Fitting a minibinder to receptor-type tyrosine-protein phosphatase beta

How can a small helical protein cover a surface that is partly greasy and partly polar? The target, a fibronectin type-III domain of human receptor-type tyrosine-protein phosphatase beta, presents strands and loops in which leucine, isoleucine and valine lie among hydroxyls and amides. Burying hydrocarbon is generally favorable, but a polar group stripped of water needs a new hydrogen-bond partner.

Target sequence: QVTDLHVANQGMTSSLFTNWTQAQGDVEFYQVLLIHENVVIKNESISSETSRYSFHSLKSGSLYSVVVTTVSGGISSRQVVVEGRT

Starting binder, 92 residues: SARELLRAYLREPDSPRGIANILRLLEAGAPVLERAAEGVDDPEELERGLAAFERWVEKDPADSPRKRRRNEAFREAFERAIERARERRRRQ

Computed backbone of the complex, before any changes:
């Protein structure tokens, strides 16, 4: 799984900036989810060489959950979740 | 593994982690879910998982025929898995 998952708005009211330390081992890709009130707002598959992702055009003052799943060997349950507020 | 994903989903199906788990199972397909569910002894656990899946679909309705067919296949696989778990319990 990834480590040091961090989410911050960096002073912006409608964006969240996400970064992490890459997972150890063979990683095929990362799946990044943004969830608000149990609804998936974004679902992205990104390169295993990437350790950050940003979300824009979000509701201000809102609480979101960011889930980063490390995909290795097809099906994986290795996930890290962090909450962030715009 | 699919079995690990299913167990993680059933543990907390209404959480962000649970939502991520069911999405991974959806991508893997209904036959994968059904096979993984053979390792679940308690039919009520599977029933709660199906109920949570239906709540999630209600909040994120299918916007294409393919997504609708996928959701329907998944529900049907859940239902078959529940019936098999009930049968296994009757034999125990």
């Amino acid at each position: 799984q990834v480590t040091d998952l961090h989410v911050a708005n960096q002073g912006m009211t409608s964006s969240l900036f996400t970064n992490w330390t890459q997972a150890q081992g063979d990683v095929e890709f990362y799946q990044v989810l943004l969830i608000h009130e149990n609804v998936v707002i974004k679902n992205e598959s990104i390169s295993s060489e990437t350790s950050r992702y940003s979300f824009h055009s979000l509701k201000s003052g809102s609480l979101y959950s960011v889930v980063v799943t490390t995909v290795s060997g097809g099906i994986s349950s290795r996930q890290v979740v962090v909450e962030g507020r715009t | 593994s699919a079995r690990e994903l299913l167990r993680a989903y059933l543990r907390e199906p209404d959480s962000p982690r649970g939502i991520a788990n069911i999405l991974r199972l959806l991508e893997a397909g209904a036959p994968v879910l059904e096979r993984a569910a053979e390792g679940v002894d308690d039919p009520e656990e599977l029933e709660r998982g199906l109920a949570a899946f239906e709540r999630w679909v209600e909040k994120d309705p299918a916007d294409s025929p393919r997504k609708r067919r996928r959701n329907e296949a998944f529900r049907e696989a859940f239902e078959r898995a529940i019936e098999r778990a009930r049968e296994r319990r009757r034999r125990q």

Nothing here is measured: the structures are predicted, and each effect on binding reflects a model's assessment of the interface. Every mutant is built on the running best and compared with it, beginning with the starting binder. Mutations are always in the binder, and the residues they touch are the target's.

Problem 1. In helix 2, Ala20 grazes target Leu33, Val67, Thr69 and Gln79, while Asn21 hydrogen-bonds to Gln79. What do A20H and N21T do together?

Solution. Computed binding goes down sharply, and the binder cannot be placed reliably. A histidine ring may be too large for the space against the strands, though the loss of the asparagine could also matter.

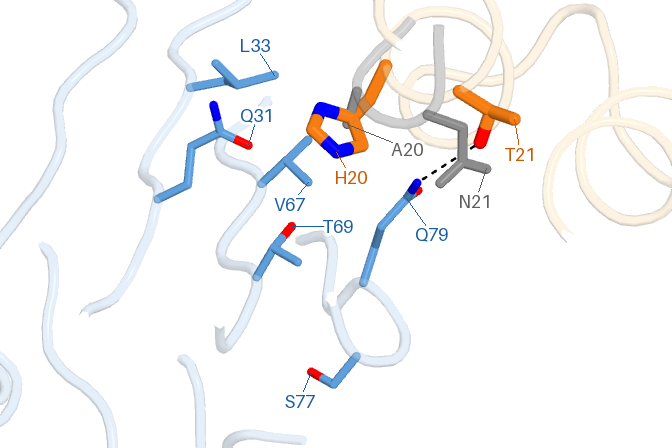
A20H and N21T near target Leu33, Val67, Thr69 and Gln79, with old side chains gray, new ones orange and target residues blue. Here and below, any dashes link polar atoms that lie close in one sampled model; only those that persist from model to model count as bonds in the text.

Problem 2. Leu5, in helix 1, rests against the target loop residues Ile75, Ser76 and Ser77. How does L5T fare?

Solution. Computed binding holds about level, and the starting binder stays. Thr5 only brushes Ile75 and Ser76, which suggests that the full bulk of leucine is dispensable.

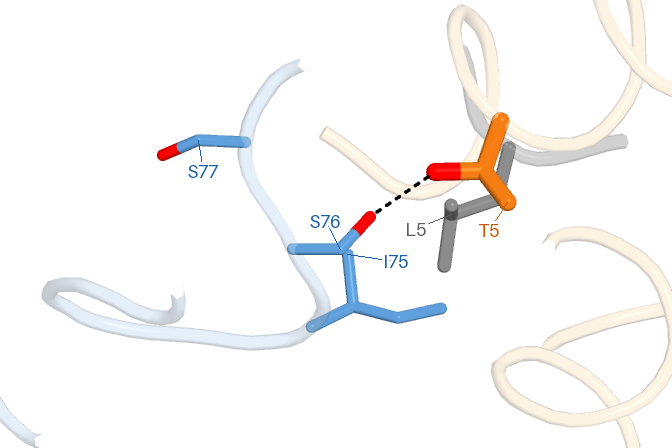
L5T beside target Ile75, Ser76 and Ser77.

Problem 3. Arg24, in helix 2, lies against target Val71 and hydrogen-bonds to the backbone of Gly74. What follows from R24E?

Solution. Computed binding goes down, with no dependable pose to inspect. A glutamate carboxylate cannot donate a hydrogen bond to a backbone carbonyl, which may explain the decline.

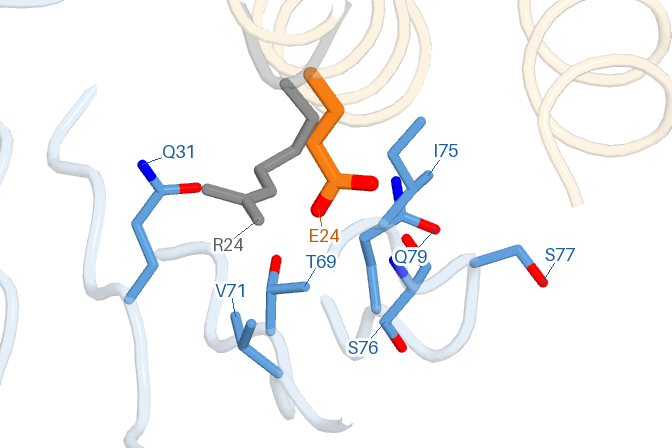
R24E with target Val71, Ile75 and Ser76.

Problem 4. Glu4, in helix 1, just reaches target Ser77, and Arg24 contacts Val71 and Gly74. What happens with E4R and R24V?

Solution. The pair sends computed binding down and leaves the binder's position uncertain. Valine has neither arginine's reach nor its hydrogen-bond donors, but its effect cannot be separated from the charge reversal at position 4.

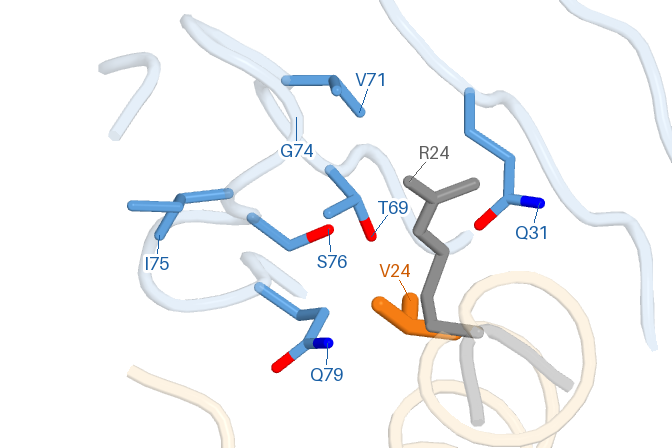
R24V with target Val71, Gly74 and Ile75.

Problem 5. Asp60 sits in a binder loop and has no lasting contact with the target. Does D60N matter?

Solution. Computed binding goes up, and this mutant becomes the running best. Asn60 hydrogen-bonds to the backbone of target Asn38 and Val40. Its amide is about the size of the old carboxylate but can donate as well as accept, which probably suits exposed backbone. The gain comes although binder Asp14 loses its backbone hydrogen bond to target Asn38 and binder Lys59 leaves target Val39.

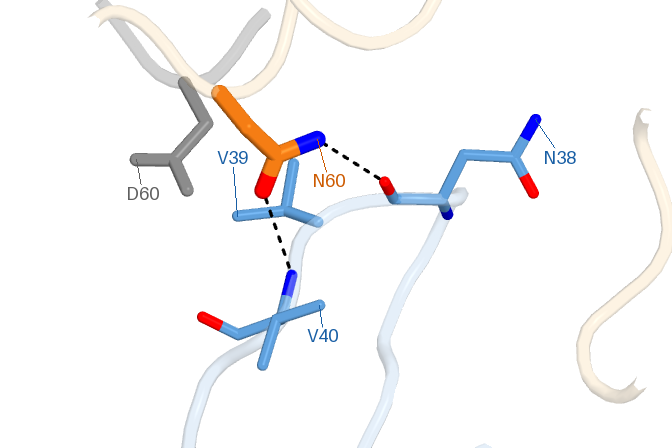
D60N beside target Asn38, Val39 and Val40.

Problem 6. Leu5 covers target Ile75 through Ser77, and Arg24 reaches Val71 and Gly74. What is the effect of L5T with R24D?

Solution. Computed binding goes down. Thr5 makes no stable contact, Asp24 only skims Gln31, Ser76 and Gln79, and binder Glu27 loses a hydrogen bond to target Gln31. Since L5T alone is about neutral in the starting binder, the short, charged aspartate is the likelier cause.

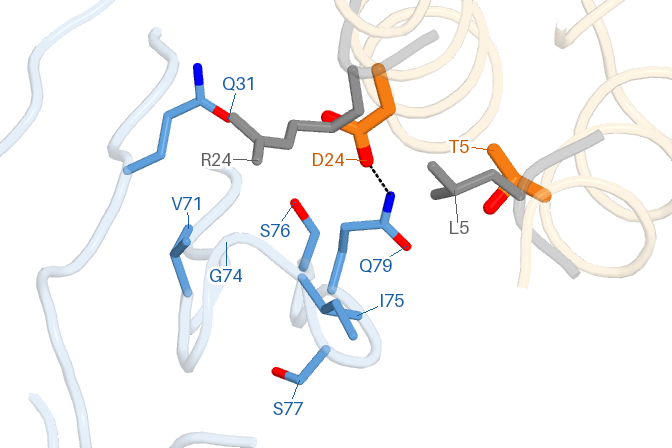
R24D and L5T with target Gln31, Val71, Gly74 and Ile75.

Problem 7. In the running best, Ala20 sits against target Val67, while Arg24 meets Val71 and Gly74. How do A20Q and R24Y fare?

Solution. Computed binding goes far down, and no trustworthy pose emerges. Both mutants that enlarge Ala20 fare badly, hinting at a tight space, although neither tests that position alone.

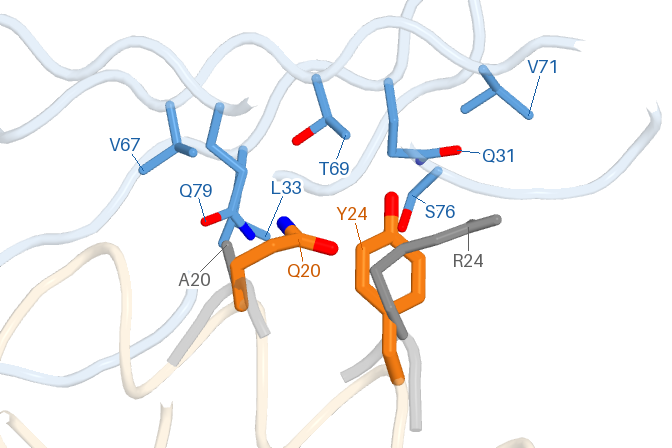
R24Y and A20Q with target Leu33, Val67, Thr69 and Val71.

Problem 8. Arg24 touches target Val71 and Gly74, whereas Arg70, in helix 5, has no regular target partner. What comes of R24A and R70H?

Solution. This mutant takes computed binding down. Ala24 scarcely reaches Ser76, His70 finds no partner, and the bond from binder Glu27 to target Gln31 disappears. Trimming position 24 plausibly leaves the target loop unsupported, though a contribution from R70H remains possible.

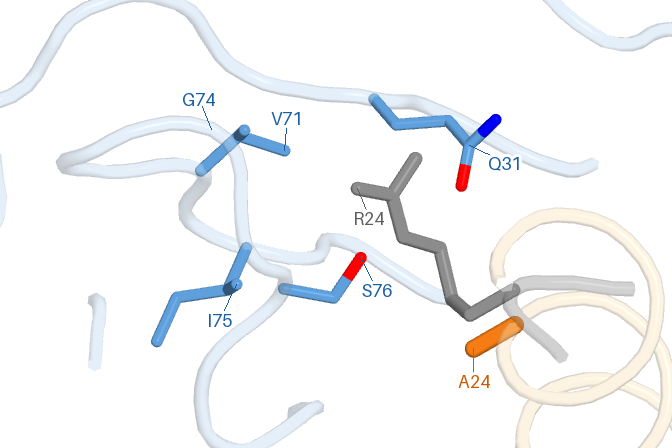
R24A with target Val71, Gly74 and Ser76.

Problem 9. Leu5 lies on target Ile75, Ser76 and Ser77, and Arg24 engages Val71 and the Gly74 backbone. What do L5V and R24Q do?

Solution. Computed binding goes up sharply, and both mutations join D60N in the running best. Val5 keeps contact with Ile75 and Ser76, while Gln24 leans on Ile75 and hydrogen-bonds to the Ser76 backbone. Binder Pro16 gains contact with target Val81. Binder Glu27 again loses its bond to target Gln31, so that bond seems dispensable. Glutamine may offer a neutral amide at a suitable reach for this loop, but the credit belongs to the pair.

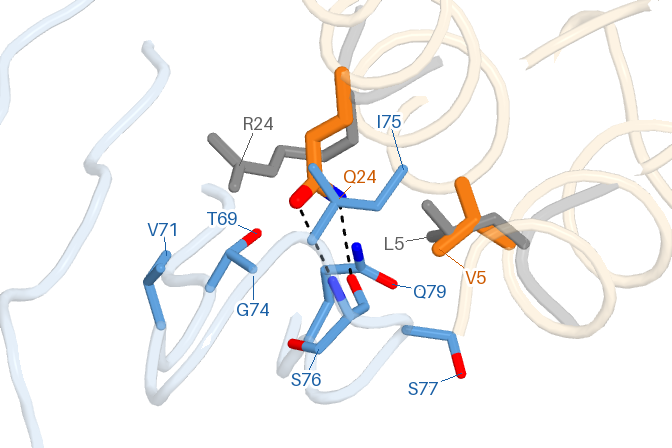
R24Q and L5V with target Gly74, Ile75, Ser76 and Ser77.

Problem 10. Arg17, in helix 2, lies along target Gln79 and hydrogen-bonds to its backbone. Trp56, in helix 4, grazes Asn38 and Val40. What follows from R17L and W56F?

Solution. Computed binding goes up, and both mutations are carried forward. Leu17 rests on Gln79 without the hydrogen bond, and Phe56 brushes Val40. Binder Glu4 now hydrogen-bonds to target Ser77, while binder Val5 and Ala20 settle against target Ser77 and Val67, respectively. The helices may be seated better, though which mutation is responsible is unresolved.

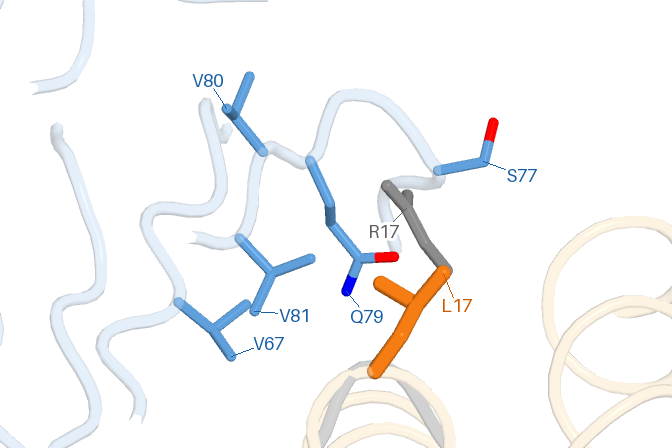
R17L with target Val67, Gln79 and Val81.

Problem 11. Asn21 hydrogen-bonds to target Gln79, and Gln24 contacts Ile75 and the Ser76 backbone. How do N21T and Q24N fare?

Solution. Computed binding goes down. Both new residues keep their hydrogen bonds, but Asn24 no longer leans on Ile75, and binder Glu4 loses its bond to target Ser77. Asparagine is one methylene shorter than glutamine, so lost packing is a reasonable explanation, although N21T may share the blame.

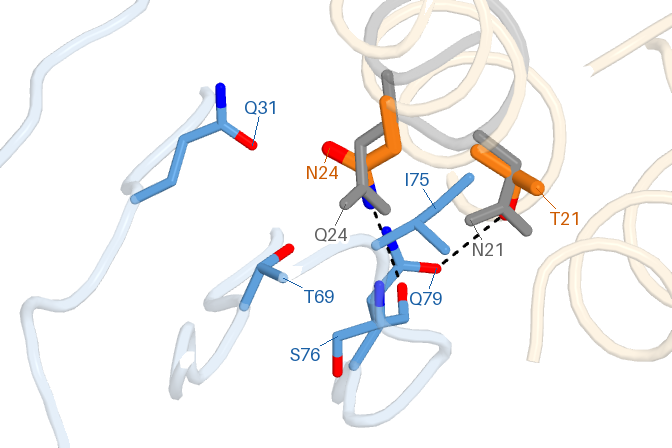
Q24N and N21T with target Ile75, Ser76 and Gln79.

Problem 12. Gln24 engages target Ile75 and Ser76, while Asn60 bonds to the backbone of Asn38 and Val40. What happens with Q24H and N60D?

Solution. Computed binding goes down steeply. His24 hydrogen-bonds to Gln31 and Ser76 and lies against Thr69 and Ser76, but Asp60 has no lasting partner. Binder Glu4 and Val5 lose their hold on target Ser77, as does binder Leu25 on target Ile75. The histidine's new contacts apparently cannot offset these losses.

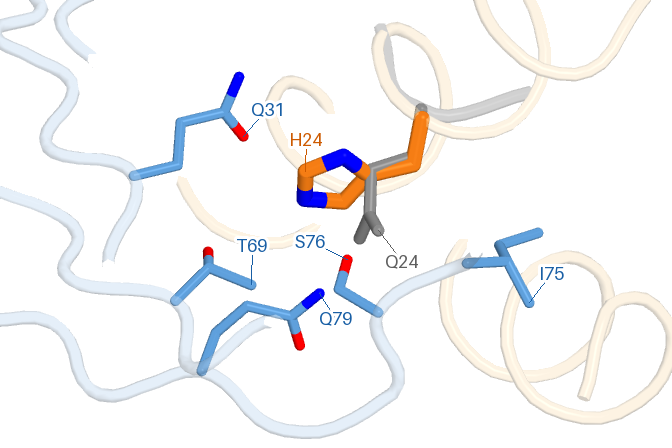
Q24H with target Gln31, Thr69, Ile75 and Ser76.

Problem 13. Asn60 pairs with the backbone of target Asn38 and Val40. What does N60D do alone?

Solution. It drives computed binding far down. Asp60 makes neither hydrogen bond. Binder Asp14 regains its backbone bond to target Asn38, and binder Lys59 trades contact with Asn38 for a bond to the target's Glu37 backbone, without rescuing the result. This single mutation supports the idea that the site needs an amide's donor and lack of charge.

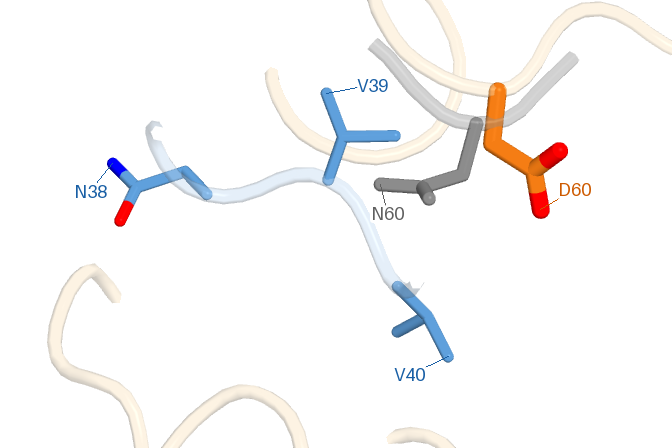
N60D beside target Asn38, Val39 and Val40.

Problem 14. Glu4 hydrogen-bonds to target Ser77, and Asn60 to Asn38 and Val40. What comes of combining E4D with N60D?

Solution. Again computed binding goes down sharply. The shorter Asp4 hardly reaches Ser77, and Asp60 is disengaged. At target Asn38, binder Asp14 recovers its backbone bond while binder Lys59 loses contact. N60D alone suffices for a large drop, so the cost of E4D is unclear.

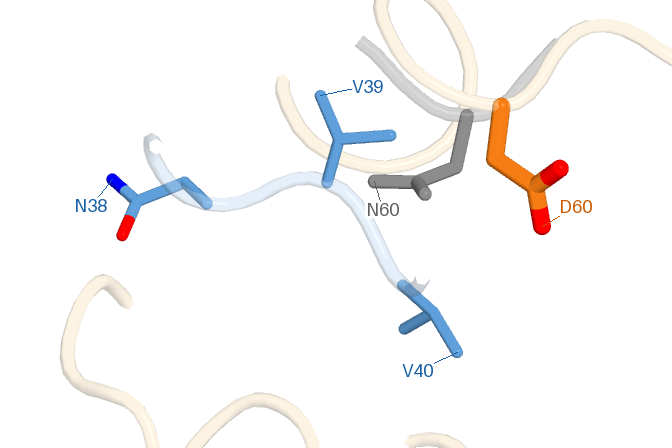
N60D with target Asn38, Val39 and Val40.

Problem 15. At the binder's N-terminus, Ser1 brushes target Ile75 and Ala2 rests on it. What is the effect of S1Y and A2I?

Solution. Computed binding goes down a long way. Tyr1 covers Ile75 and Ser76 and bonds to the Ser76 backbone, but Ile2 has no stable contact. Binder Glu4 loses its bond to target Ser77, and binder Val5 its packing against target Ile75 and Ser77. The bulkier terminus may pry helix 1 away from the loop.

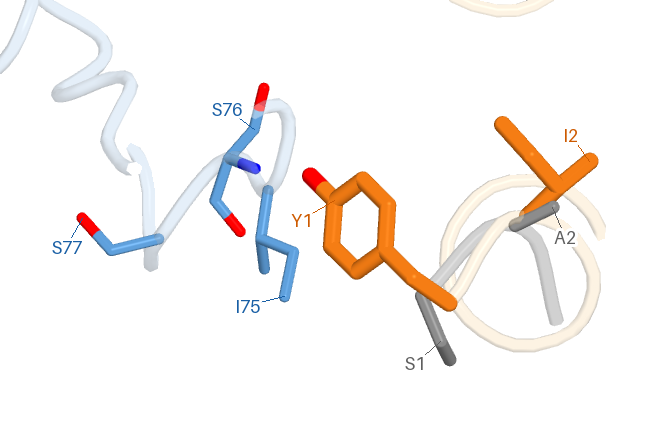
S1Y and A2I beside target Ile75, Ser76 and Ser77.

Problem 16. Pro16, in helix 2, sits on target Ser65, and Asn60 bonds to Asn38 and Val40. How do P16H and N60V fare?

Solution. Together they send computed binding far down, with no reliable placement of the binder. Valine's side chain cannot form the amide's hydrogen bonds, which may be explanation enough. Whether His16 also crowds the strands is unknown.

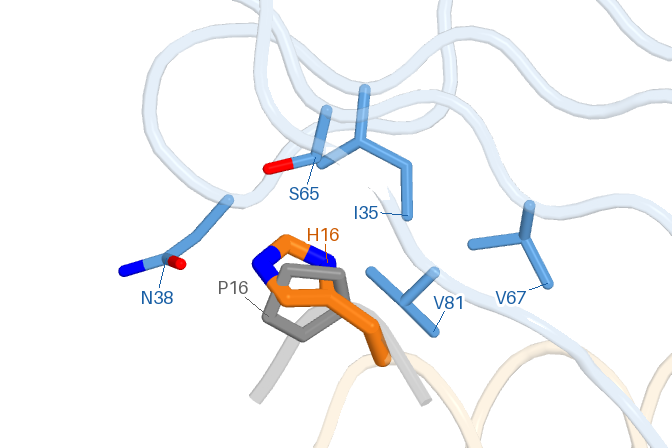
P16H with target Ile35, Ser65 and Val81.

Problem 17. Ala2 and Gln24 both touch target Ile75, and Gln24 also bonds to the Ser76 backbone. What do A2R and Q24Y do?

Solution. Computed binding goes down sharply. Arg2 merely grazes Gly74, and Tyr24 lies on Ser76 without a hydrogen bond. Binder Glu4 and Val5 lose their grip on target Ser77, and Val5 on Ile75 too. Either larger side chain could be disturbing the fit around this loop.

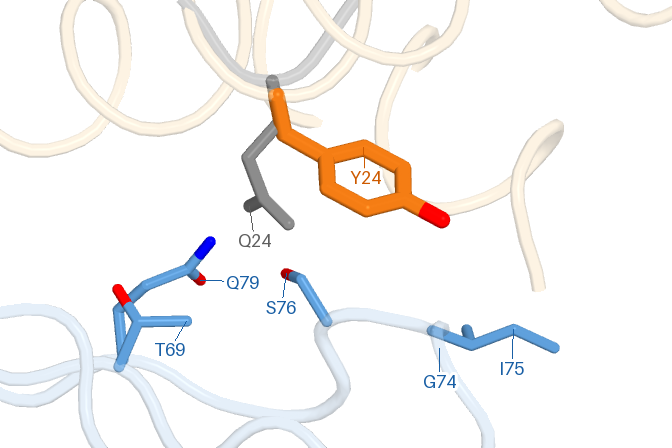
Q24Y with target Gly74, Ile75 and Ser76.

The best design overall is mutant 10, which carries L5V, R17L, R24Q, W56F and D60N. Its computed binding is far above that of the starting binder, and its interface is predicted with confidence.

Final binder: SAREVLRAYLREPDSPLGIANILQLLEAGAPVLERAAEGVDDPEELERGLAAFERFVEKNPADSPRKRRRNEAFREAFERAIERARERRRRQ

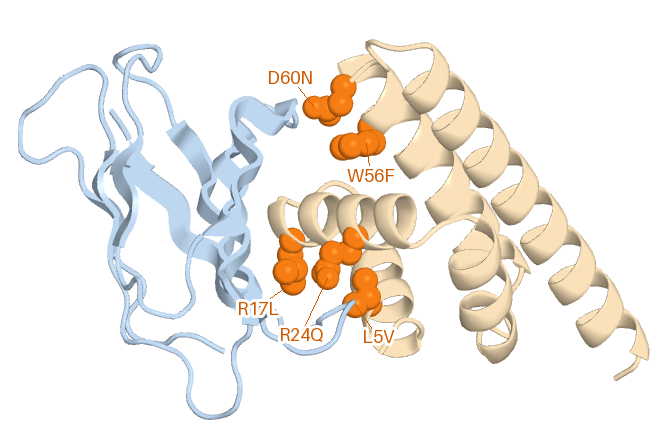
The final complex, with the target pale blue, the binder pale orange and side chains that differ from the start as orange spheres.

What does this target want? The predictions favor neutral amides that reach its exposed backbone. The clearest case is binder Asn60, paired with target Asn38 and Val40. Binder Gln24 appears to play a similar part at target Ser76 while also covering Ile75, though it is never tested alone.

They also favor compact nonpolar side chains, with binder Ala2, Val5 and Leu25 gathered around target Ile75. Along helix 2, Pro16 meets target Ser65, Leu17 meets Gln79, Ile19 meets Ile35 and Asn38, Ala20 meets Val67, and Leu23 meets Leu33. Binder Glu4 and Asn21 add hydrogen bonds to target Ser77 and Gln79, respectively, and binder Lys59 lies over target Asn38 and Val39.

The predictions most directly disfavor an acid at binder position 60 or 24. With less certainty, because those mutations come in pairs, they also argue against short or aromatic side chains at position 24 and added bulk at position 20 or the N-terminus.